# An antibody Fv against a RelE/ParE family toxin

The target is a type II toxin-antitoxin RelE/ParE family toxin from Lactobacillales: MEYEFELTEKANNDIEGILYYLSKELMTPKSATHFMDALMKGFNRICTFPESGEVLDNKFVLTDMIRRVLVGRYVIYYLIMKRQKRILILRVSHELRDVRNILQHTKFNIEESSSMLLV

The starting Fv: VH: DVQLVESGGGLVQPGGSRKLSCAASGFLFQFYPMHWVRQAPEMGLEWVAYINALGNSKYYGDTVKGRFTISRDNPKNTLFLQMTSLRSEDTAMYYCARRLDTDSIARKGFGYWGQGTSVTVSS VL: NIMLTQSPSSLAVSAGERVTMSCKSTQSVFDSADQKNFLAWYQQKPGQSPKLLIYWASTRHSGVPDRFTGSGSGTDFTLTINSVQPEDLAVYYCHQYVSGNTFGGGTKLEIK

Predicted starting complex, target first:
């Protein structure tokens, strides 16, 4: 009944990059732990209330509306896959990053016969 | 690189209990659903259990439902299988497994497997 | 519950020969939401863990030689090895993941 989230490869790489920055470049392992905990809580809230995130203008994608939520200083971009009861986590980025650059660099390989087509 | 290492197997008497562990590394374990799959000697594969990344959704195969409990400790990157009321037919190699990452919406197969830990239920 | 039946249970061939093995399900493994057959093939060599060969019935996993070809749809699926190599000695399993998870009984391939 509840939604379950899934990371894309790009979202996974985003998170690993943030963790590397927090643990290695800022020398604060507690910041990395707090980030991971906050992110998991954010994912849990999205799975519980999928439509609570801000809907972005559809001009960035040709398919379902992308939503975003702020978690600390980071933004989670996601899609709701209603039929599958899945939340697809597309990207995780610092809140100051330009949304156009993030979404224009997000590509998905989906067969044309899929219910969702992203490029 | 993704690595999965099972442990905690061994010999156990019928009706006994055993807790298996799967140590995960090389990926963001807390964000991935995990599975247990077993293989009896000279038999095929049998899916045993599923747990989502959050740990709040669990499913079991019919043959183990009510006797086995899947769990996870995300801070320690560890997956568990608590087995109780063990029977001779539970004798198997137990694998933890994870699906491939997707660059699309559709789920893929089990791309990552551990080497397994053997459980023998014998009187 | 969806059951999978693999045939033959075992076979032996000479290196270089073409091998075909079957996996049949009691119900369709086609997922209408994602428009894919949720059917995978695994190779298990003696003493090793299973290794994913094919998912979505016909998509080769990265690093799998192109001699391995999956085909079929709905309830009838085939794994073909076009020119069998000595290292292909293994048991091959199909797996449906459209509704729960079920594995076939396996096809044991031996090389003469």
């Amino acid at each position: 009944m509840e939604y379950e989230f899934e990371l894309t490869e790009k979202a996974n790489n985003d998170i690993e990059g943030i963790l590397y920055y927090l643990s290695k470049e800022l020398m604060t392992p507690k910041s990395a732990t707090h980030f991971m905990d906050a992110l998991m809580k954010g994912f849990n809230r999205i799975c519980t209330f999928p439509e609570s995130g801000e809907v972005l203008d559809n001009k960035f994608v040709l398919t379902d509306m992308i939503r975003r939520v702020l978690v600390g200083r980071y933004v989670i971009y996601y899609l709701i896959m209603k039929r599958q009861k899945r939340i697809l986590i597309l990207r995780v980025s610092h809140e100051l990053r330009d949304v156009r650059n993030i979404l224009q660099h997000t590509k998905f390989n989906i067969e044309e016969s899929s219910s969702m087509l992203l490029v | 690189d993704v690595q999965l290492v099972e442990s905690g197997g061994g010999l156990v008497q019928p009706g006994g209990s055993r807790k298996l562990s799967c140590a995960a590394s090389g990926f963001l374990f807390q964000f991935y659903p995990m599975h247990w799959v077993r293989q009896a000697p000279e038999m095929g594969l049998e899916w045993v259990a599923y747990i989502n990344a959050l740990g709040n959704s669990k499913y079991y195969g019919d043959t183990v439902k009510g006797r086995f409990t899947i769990s996870r400790d995300n801070p320690k990157n560890t997956l568990f299988l608590q087995m109780t009321s063990l029977r001779s037919e539970d004798t198997a190699m137990y694998y933890c497994a994870r699906r491939l990452d997707t660059d699309s919406i559709a789920r893929k197969g089990f791309g990552y497997w551990g080497q397994g830990t053997s459980v023998t239920v014998s009187s | 519950n969806i059951m999978l039946t693999q045939s033959p249970s075992s076979l032996a061939v000479s290196a270089g020969e073409r091998v075909t093995m079957s996996c049949k399900s009691t119900q369709s493994v086609f997922d209408s939401a994602d428009q894919k057959n949720f059917l995978a093939w695994y190779q298990q060599k003696p003493g090793q863990s299973p290794k994913l060969l094919i998912y979505w019935a016909s998509t080769r996993h990265s690093g799998v030689p192109d001699r391995f070809t999956g085909s079929g749809s709905g309830t009838d699926f085939t794994l073909t090895i076009n020119s069998v190599q000595p290292e292909d000695l293994a048991v091959y399993y199909c797996h449906q993941y459209v509704s729960g998870n079920t594995f076939g009984g396996g096809t044991k391939l031996e090389i003469k």

Numbering is sequential along each chain. Antibody residues carry VH or VL, and unprefixed residues belong to the target.

The site spans helices and strands. CDR-H1 lies against a hydrophobic patch around I15, M36 and F43, while CDR-H2 meets strand residues E4 and F5. CDR-H3 reaches M81 and R86, and CDR-L1 touches Q84.

All structures and effects on binding here come from computation, not experiment. Each step is compared with the baseline, the best design so far.

## Step 1: VH N56T, VH S104T and VL D34G

These three substitutions are predicted to diminish binding sharply, and the model cannot place the variant reliably. VH N56 only grazes E2 and N44, and VH S104 has no stable contact. Glycine cannot make the side-chain hydrogen bond that VL D34 can offer Q84, but the blame cannot be assigned.

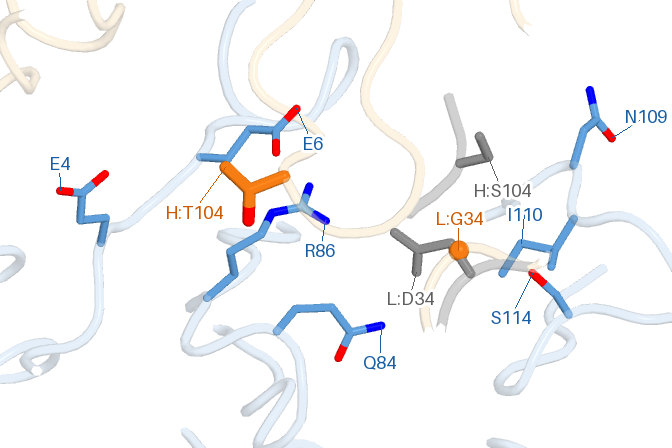
VH S104T and VL D34G overlaid on the earlier pose near Q84 and R86, with old side chains gray, new ones orange and target residues blue. Throughout, dashed lines are the polar contacts of just the one model drawn; the text counts only contacts that most of the models share.

## Step 2: VH L28I

VH L28I is predicted to diminish binding. In CDR-H1, the leucine rests on helical I15 and E16, whereas isoleucine yields no dependable pose. Both are equally hydrophobic, so branching closer to the backbone probably spoils the fit.

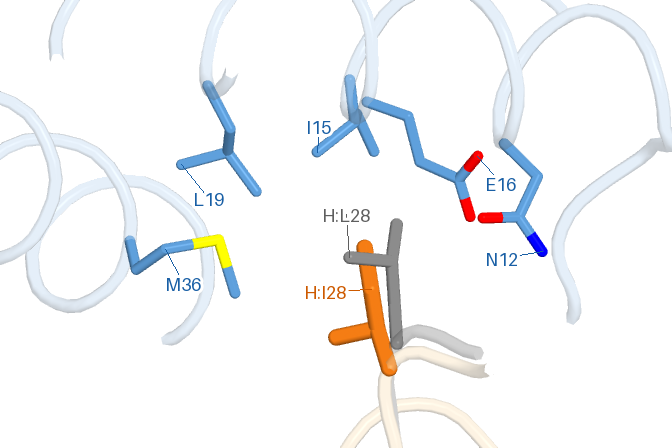
VH L28I beside target I15, E16 and L19.

## Step 3: VH F31Y, D103E and S104F

Predicted binding falls steeply with this trio, which has no trustworthy pose. VH F31 nestles among F5, L7, I15, M36, L39, M40 and F43, a pocket unlikely to welcome a hydroxyl. The two CDR-H3 positions make little contact, though their larger replacements could also interfere.

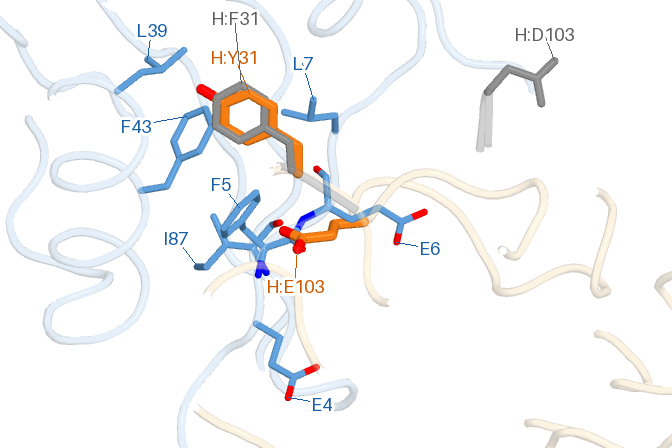
VH F31Y and D103E overlaid on the earlier pose, with target F5, L7, L39 and F43.

## Step 4: VL A33D

VL A33D leaves predicted binding essentially unchanged. The CDR-L1 alanine leans on Q84, while aspartate forms a salt bridge with R83, and VH N52 gains a hydrogen bond to E4. The cost of stripping water from the charges may cancel the benefit. The baseline keeps alanine.

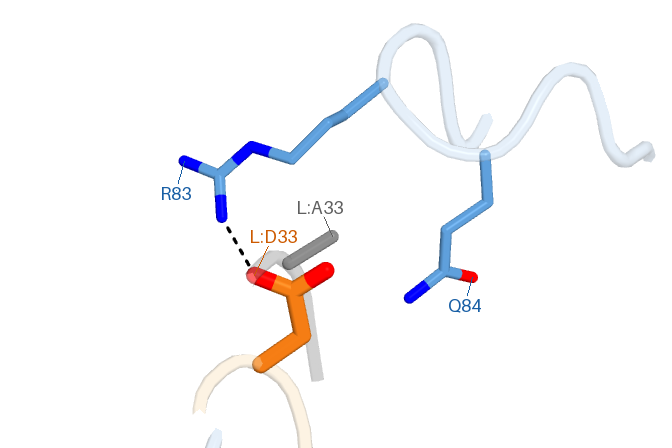
VL A33D beside target R83 and Q84.

## Step 5: VH F31M, Y32I and R107Q

Together these are predicted to diminish binding greatly, and the pose becomes uncertain. Methionine replaces the rigid ring in the hydrophobic pocket, and isoleucine cannot reproduce the hydrogen bond from VH Y32 to N12. VH R107 merely brushes R86, making the CDR-H1 changes the likelier causes.

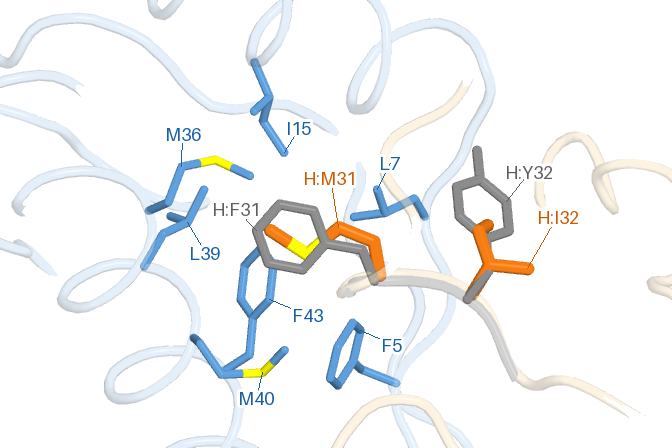
VH F31M and Y32I overlaid on the earlier pose, among target F5, L7, M36 and F43.

## Step 6: VH L54V and VL D34P

A large drop in predicted binding follows this pair, with no reliable placement. Valine may be too short to reach M40 and N44 as VH L54 does. Proline removes the group that bonds to Q84 and constrains CDR-L1. Either could be responsible.

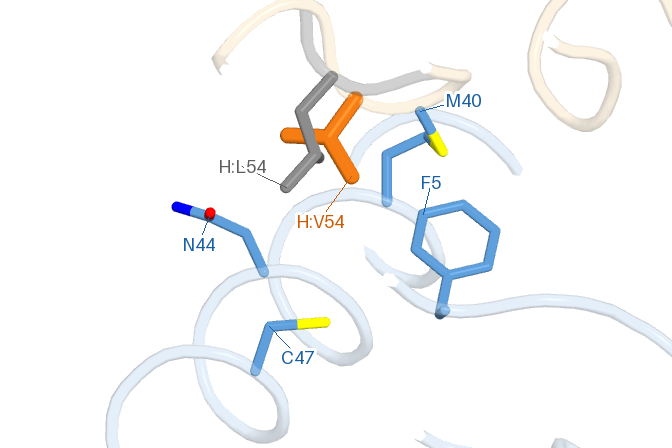
VH L54V near target F5, M40 and N44.

## Step 7: VH I105R

VH I105R is predicted to boost binding. This CDR-H3 arginine preserves isoleucine's packing on M81 and backbone hydrogen bond to R86, and adds a salt bridge with D64. Its long stem apparently serves the hydrophobic contact while its tip reaches the acid. It enters the baseline.

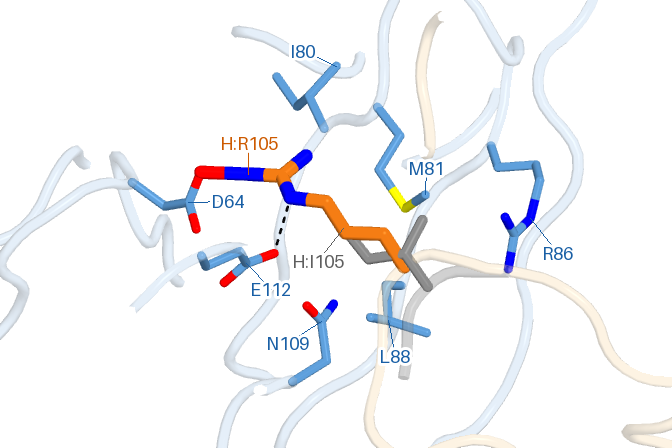
VH I105R with target D64, M81 and R86.

## Step 8: VH R105L

Leucine at VH 105 is predicted to diminish binding. It packs against M81 and L88 but gives up both the D64 salt bridge and the backbone bond to R86. Hydrophobic contact alone seems insufficient, and arginine stays.

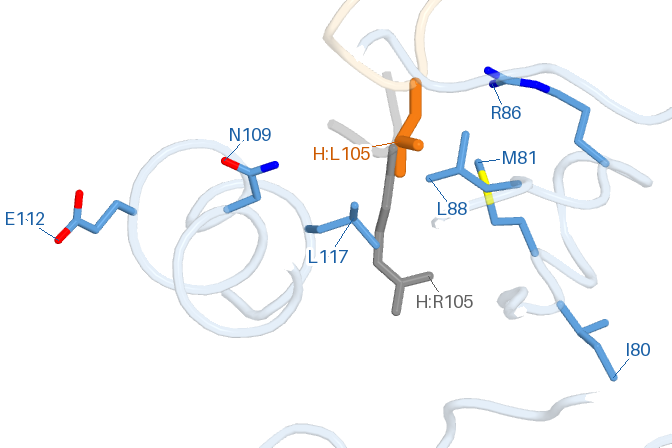
VH R105L near target M81, R86 and L88.

## Step 9: VH L28R, VH D103E and VL A33S

This set is predicted to diminish binding severely and gives no credible pose. Arginine puts a charge where VH L28 meets I15. Glutamate lengthens VH D103, which now hydrogen-bonds to the E9 backbone despite the nearby like charge. Serine adds polarity against R83 and Q84. Their effects cannot be separated.

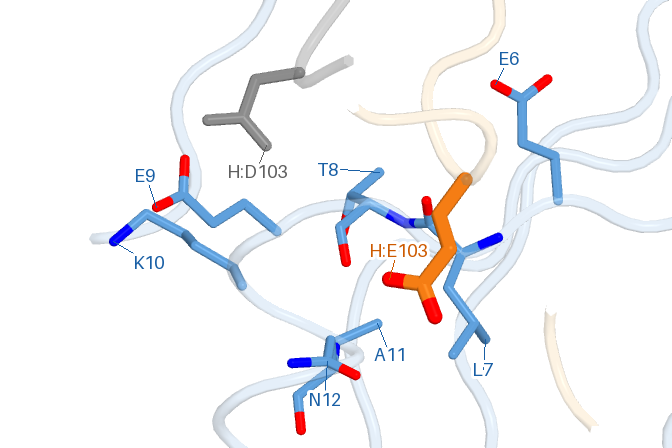
VH D103E overlaid on the earlier pose, beside target T8, E9 and K10.

## Step 10: VH D101V and VL A33D

The pair is predicted to boost binding, and both substitutions are carried forward. VH D101 hardly touches L7 and E9, whereas valine packs on E9 and removes a negative charge near it. VL D33 bridges to R83 while retaining contact with Q84. Its neutral showing in step 4 points toward valine, but that was on a different baseline.

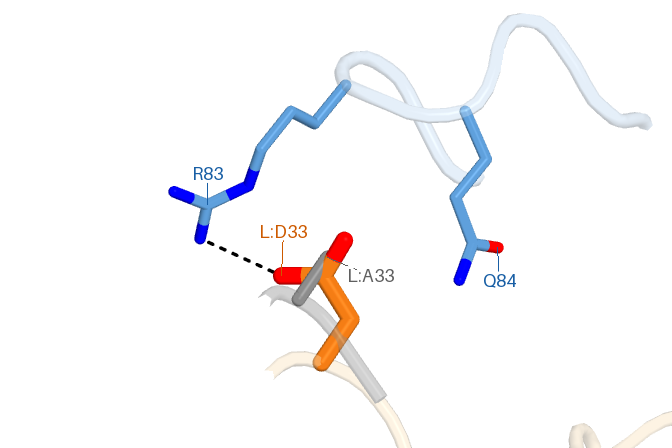
VL A33D with target R83 and Q84.

## Step 11: VH N52S and L54I

These CDR-H2 substitutions are predicted to diminish binding. Serine still touches E4, and isoleucine keeps the N44 contact while adding F5. VH Y50 also gains packing on E4, and VH N56 a hydrogen bond to E2. The contacts do not explain the decline.

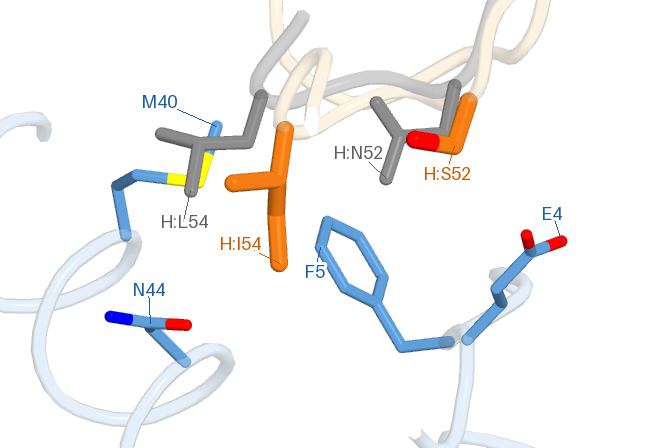
VH L54I and N52S beside target E4, F5 and N44.

## Step 12: VH S57L and VL D33N

Predicted binding diminishes markedly with these two, and the pose shifts. Leucine touches E4 but cannot replace serine's hydrogen bond. Asparagine gives up the R83 salt bridge and settles against E111, E112 and S113. VH Y32 leaves L7 and VH R105 leaves M81, which new packing elsewhere apparently cannot offset.

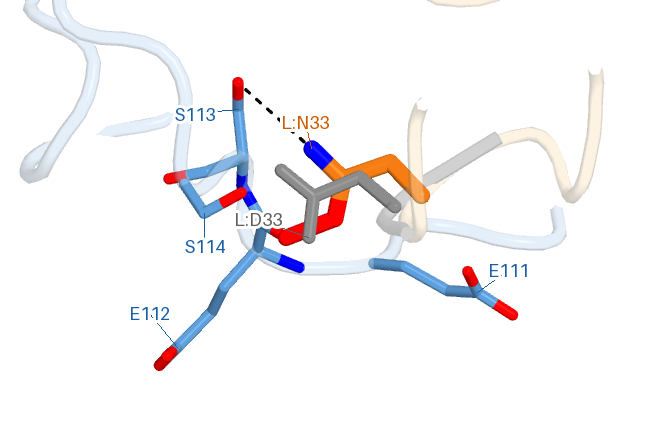
VL D33N near target E111 to S114, with the old binder overlaid on the new pose.

## Step 13: VH R105D and VL D33Y

This combination is predicted to diminish binding drastically, leaving the pose unresolved. Aspartate puts a negative charge where arginine pairs with D64, and tyrosine removes the acid facing R83. Disrupting both salt bridges is a plausible cause.

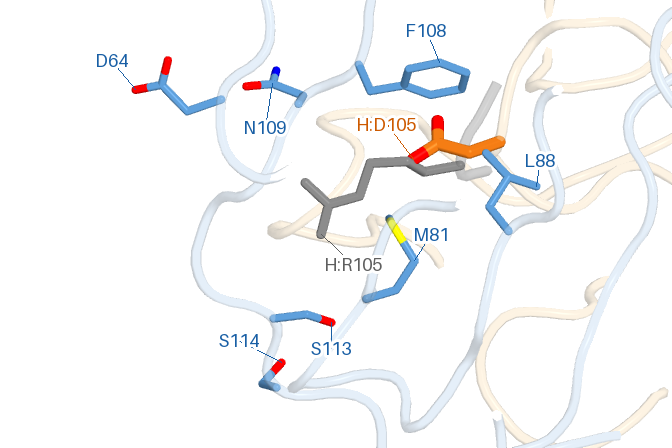
VH R105D near target D64, M81 and L88.

## Step 14: VH Y32L and Y50F

The model predicts a heavy loss of binding for this pair, and the Fv adopts a different pose. VH Y32 packs on L7 and bonds to N12, while VH Y50 bonds to E4. Their replacements, both lacking hydroxyls, instead touch Y20 and N12 respectively. Those hydrogen bonds may help hold the antibody in register.

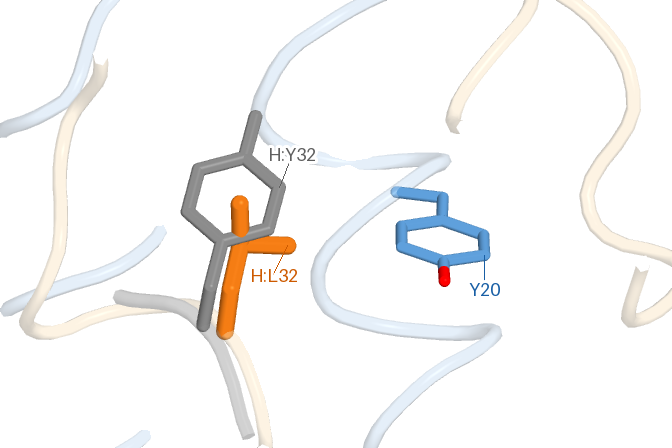
VH Y32L beside target Y20, with the old binder overlaid on the new pose.

## Step 15: VH T102V and R105E

These CDR-H3 changes are predicted to diminish binding, with a shift in pose. Valine keeps threonine's backbone-to-backbone hydrogen bond with E9. Glutamate loses the D64 and M81 contacts and only skims R86, so the charge reversal is the stronger suspect.

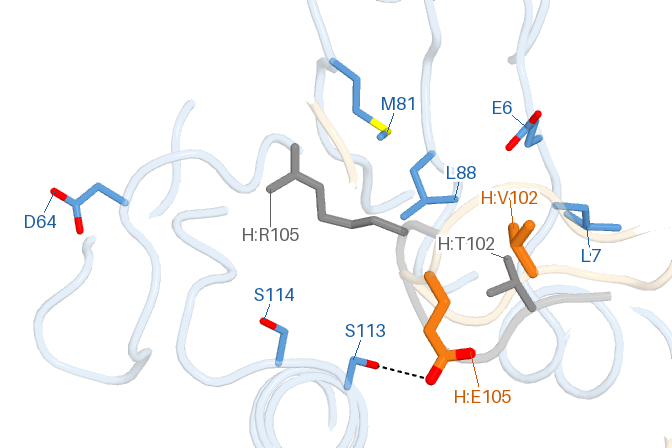
VH R105E and T102V with target E6, L7, D64 and M81.

## Step 16: VH K58I, VH R105I and VL D34L

The three are predicted to boost binding and become the baseline. Isoleucine at VH 105 forfeits the D64 bridge but holds M81 and the R86 backbone bond, and reaches M116. VL L34 packs on Q84, which the aspartate by now scarcely touches. VH 58 has no stable contact either way, although nearby VH L54 and S57 gain packing on F5 and E4.

Since arginine outperforms isoleucine in step 7, the gain probably comes from the other substitutions or the changed context.

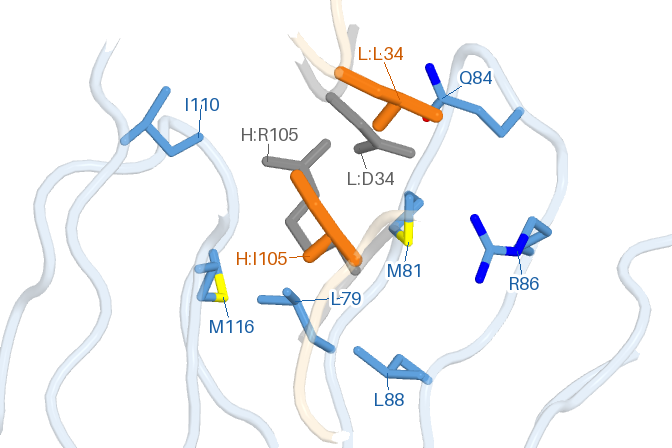
VH R105I and VL D34L among target M81, Q84, R86 and M116.

## Step 17: VH I105A, VL D33Q and VL L34F

This trio is predicted to diminish binding. Alanine loses M81, M116 and the R86 bond, barely reaching E6 and L88. Glutamine trades the R83 salt bridge for packing on Q84 and E112. Phenylalanine leaves Q84 for packing and a backbone hydrogen bond with E111, and VH S57 loses its packing on E4. The new contacts apparently fail to compensate.

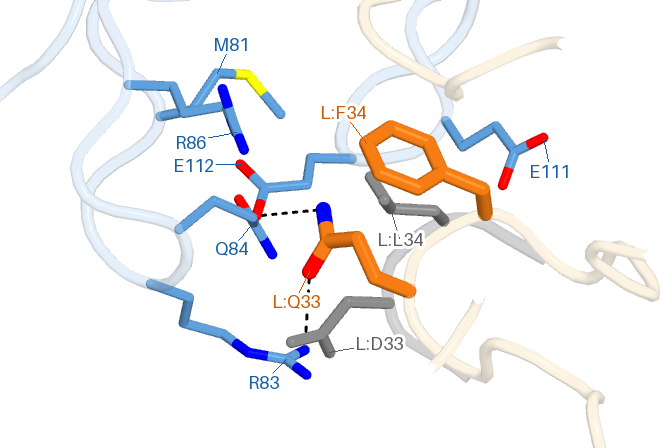
VL D33Q and L34F near target R83, Q84, E111 and E112.

## The final design

The best design overall comes from step 16: VH: DVQLVESGGGLVQPGGSRKLSCAASGFLFQFYPMHWVRQAPEMGLEWVAYINALGNSIYYGDTVKGRFTISRDNPKNTLFLQMTSLRSEDTAMYYCARRLVTDSIARKGFGYWGQGTSVTVSS VL: NIMLTQSPSSLAVSAGERVTMSCKSTQSVFDSDLQKNFLAWYQQKPGQSPKLLIYWASTRHSGVPDRFTGSGSGTDFTLTINSVQPEDLAVYYCHQYVSGNTFGGGTKLEIK

It differs from the start by VH K58I, VH D101V, VL A33D and VL D34L, with VH 105 back at isoleucine. It is predicted to bind far better than the starting Fv, through a confidently modelled interface.

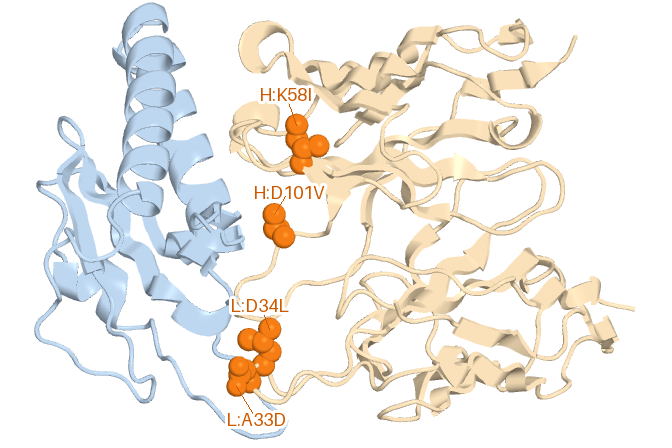
The final complex, with the target pale blue, the binder pale orange and side chains that differ from the start as orange spheres.

## What this target wants

The predictions favor keeping the CDR-H1 core: phenylalanine at VH 31 in the hydrophobic pocket, leucine at VH 28 against I15, and tyrosine at VH 32 bonding to N12. In CDR-H2, they favor hydroxyls at VH 50 and 57 facing E4, with leucine at VH 54. Only VH 28 among these is tested alone.

In CDR-H3, the favored residues at VH 105 are isoleucine and arginine, which both cover M81 and preserve the backbone bond to R86. Valine at VH 101 appears to suit E9. In CDR-L1, the best combination places aspartate at VL 33 opposite R83 and leucine at VL 34 on Q84.

The predictions argue against leucine, alanine or an acid at VH 105, and against stripping the hydroxyls that meet E4 and N12. Even conservative swaps deserve caution, since VH L28I alone diminishes predicted binding.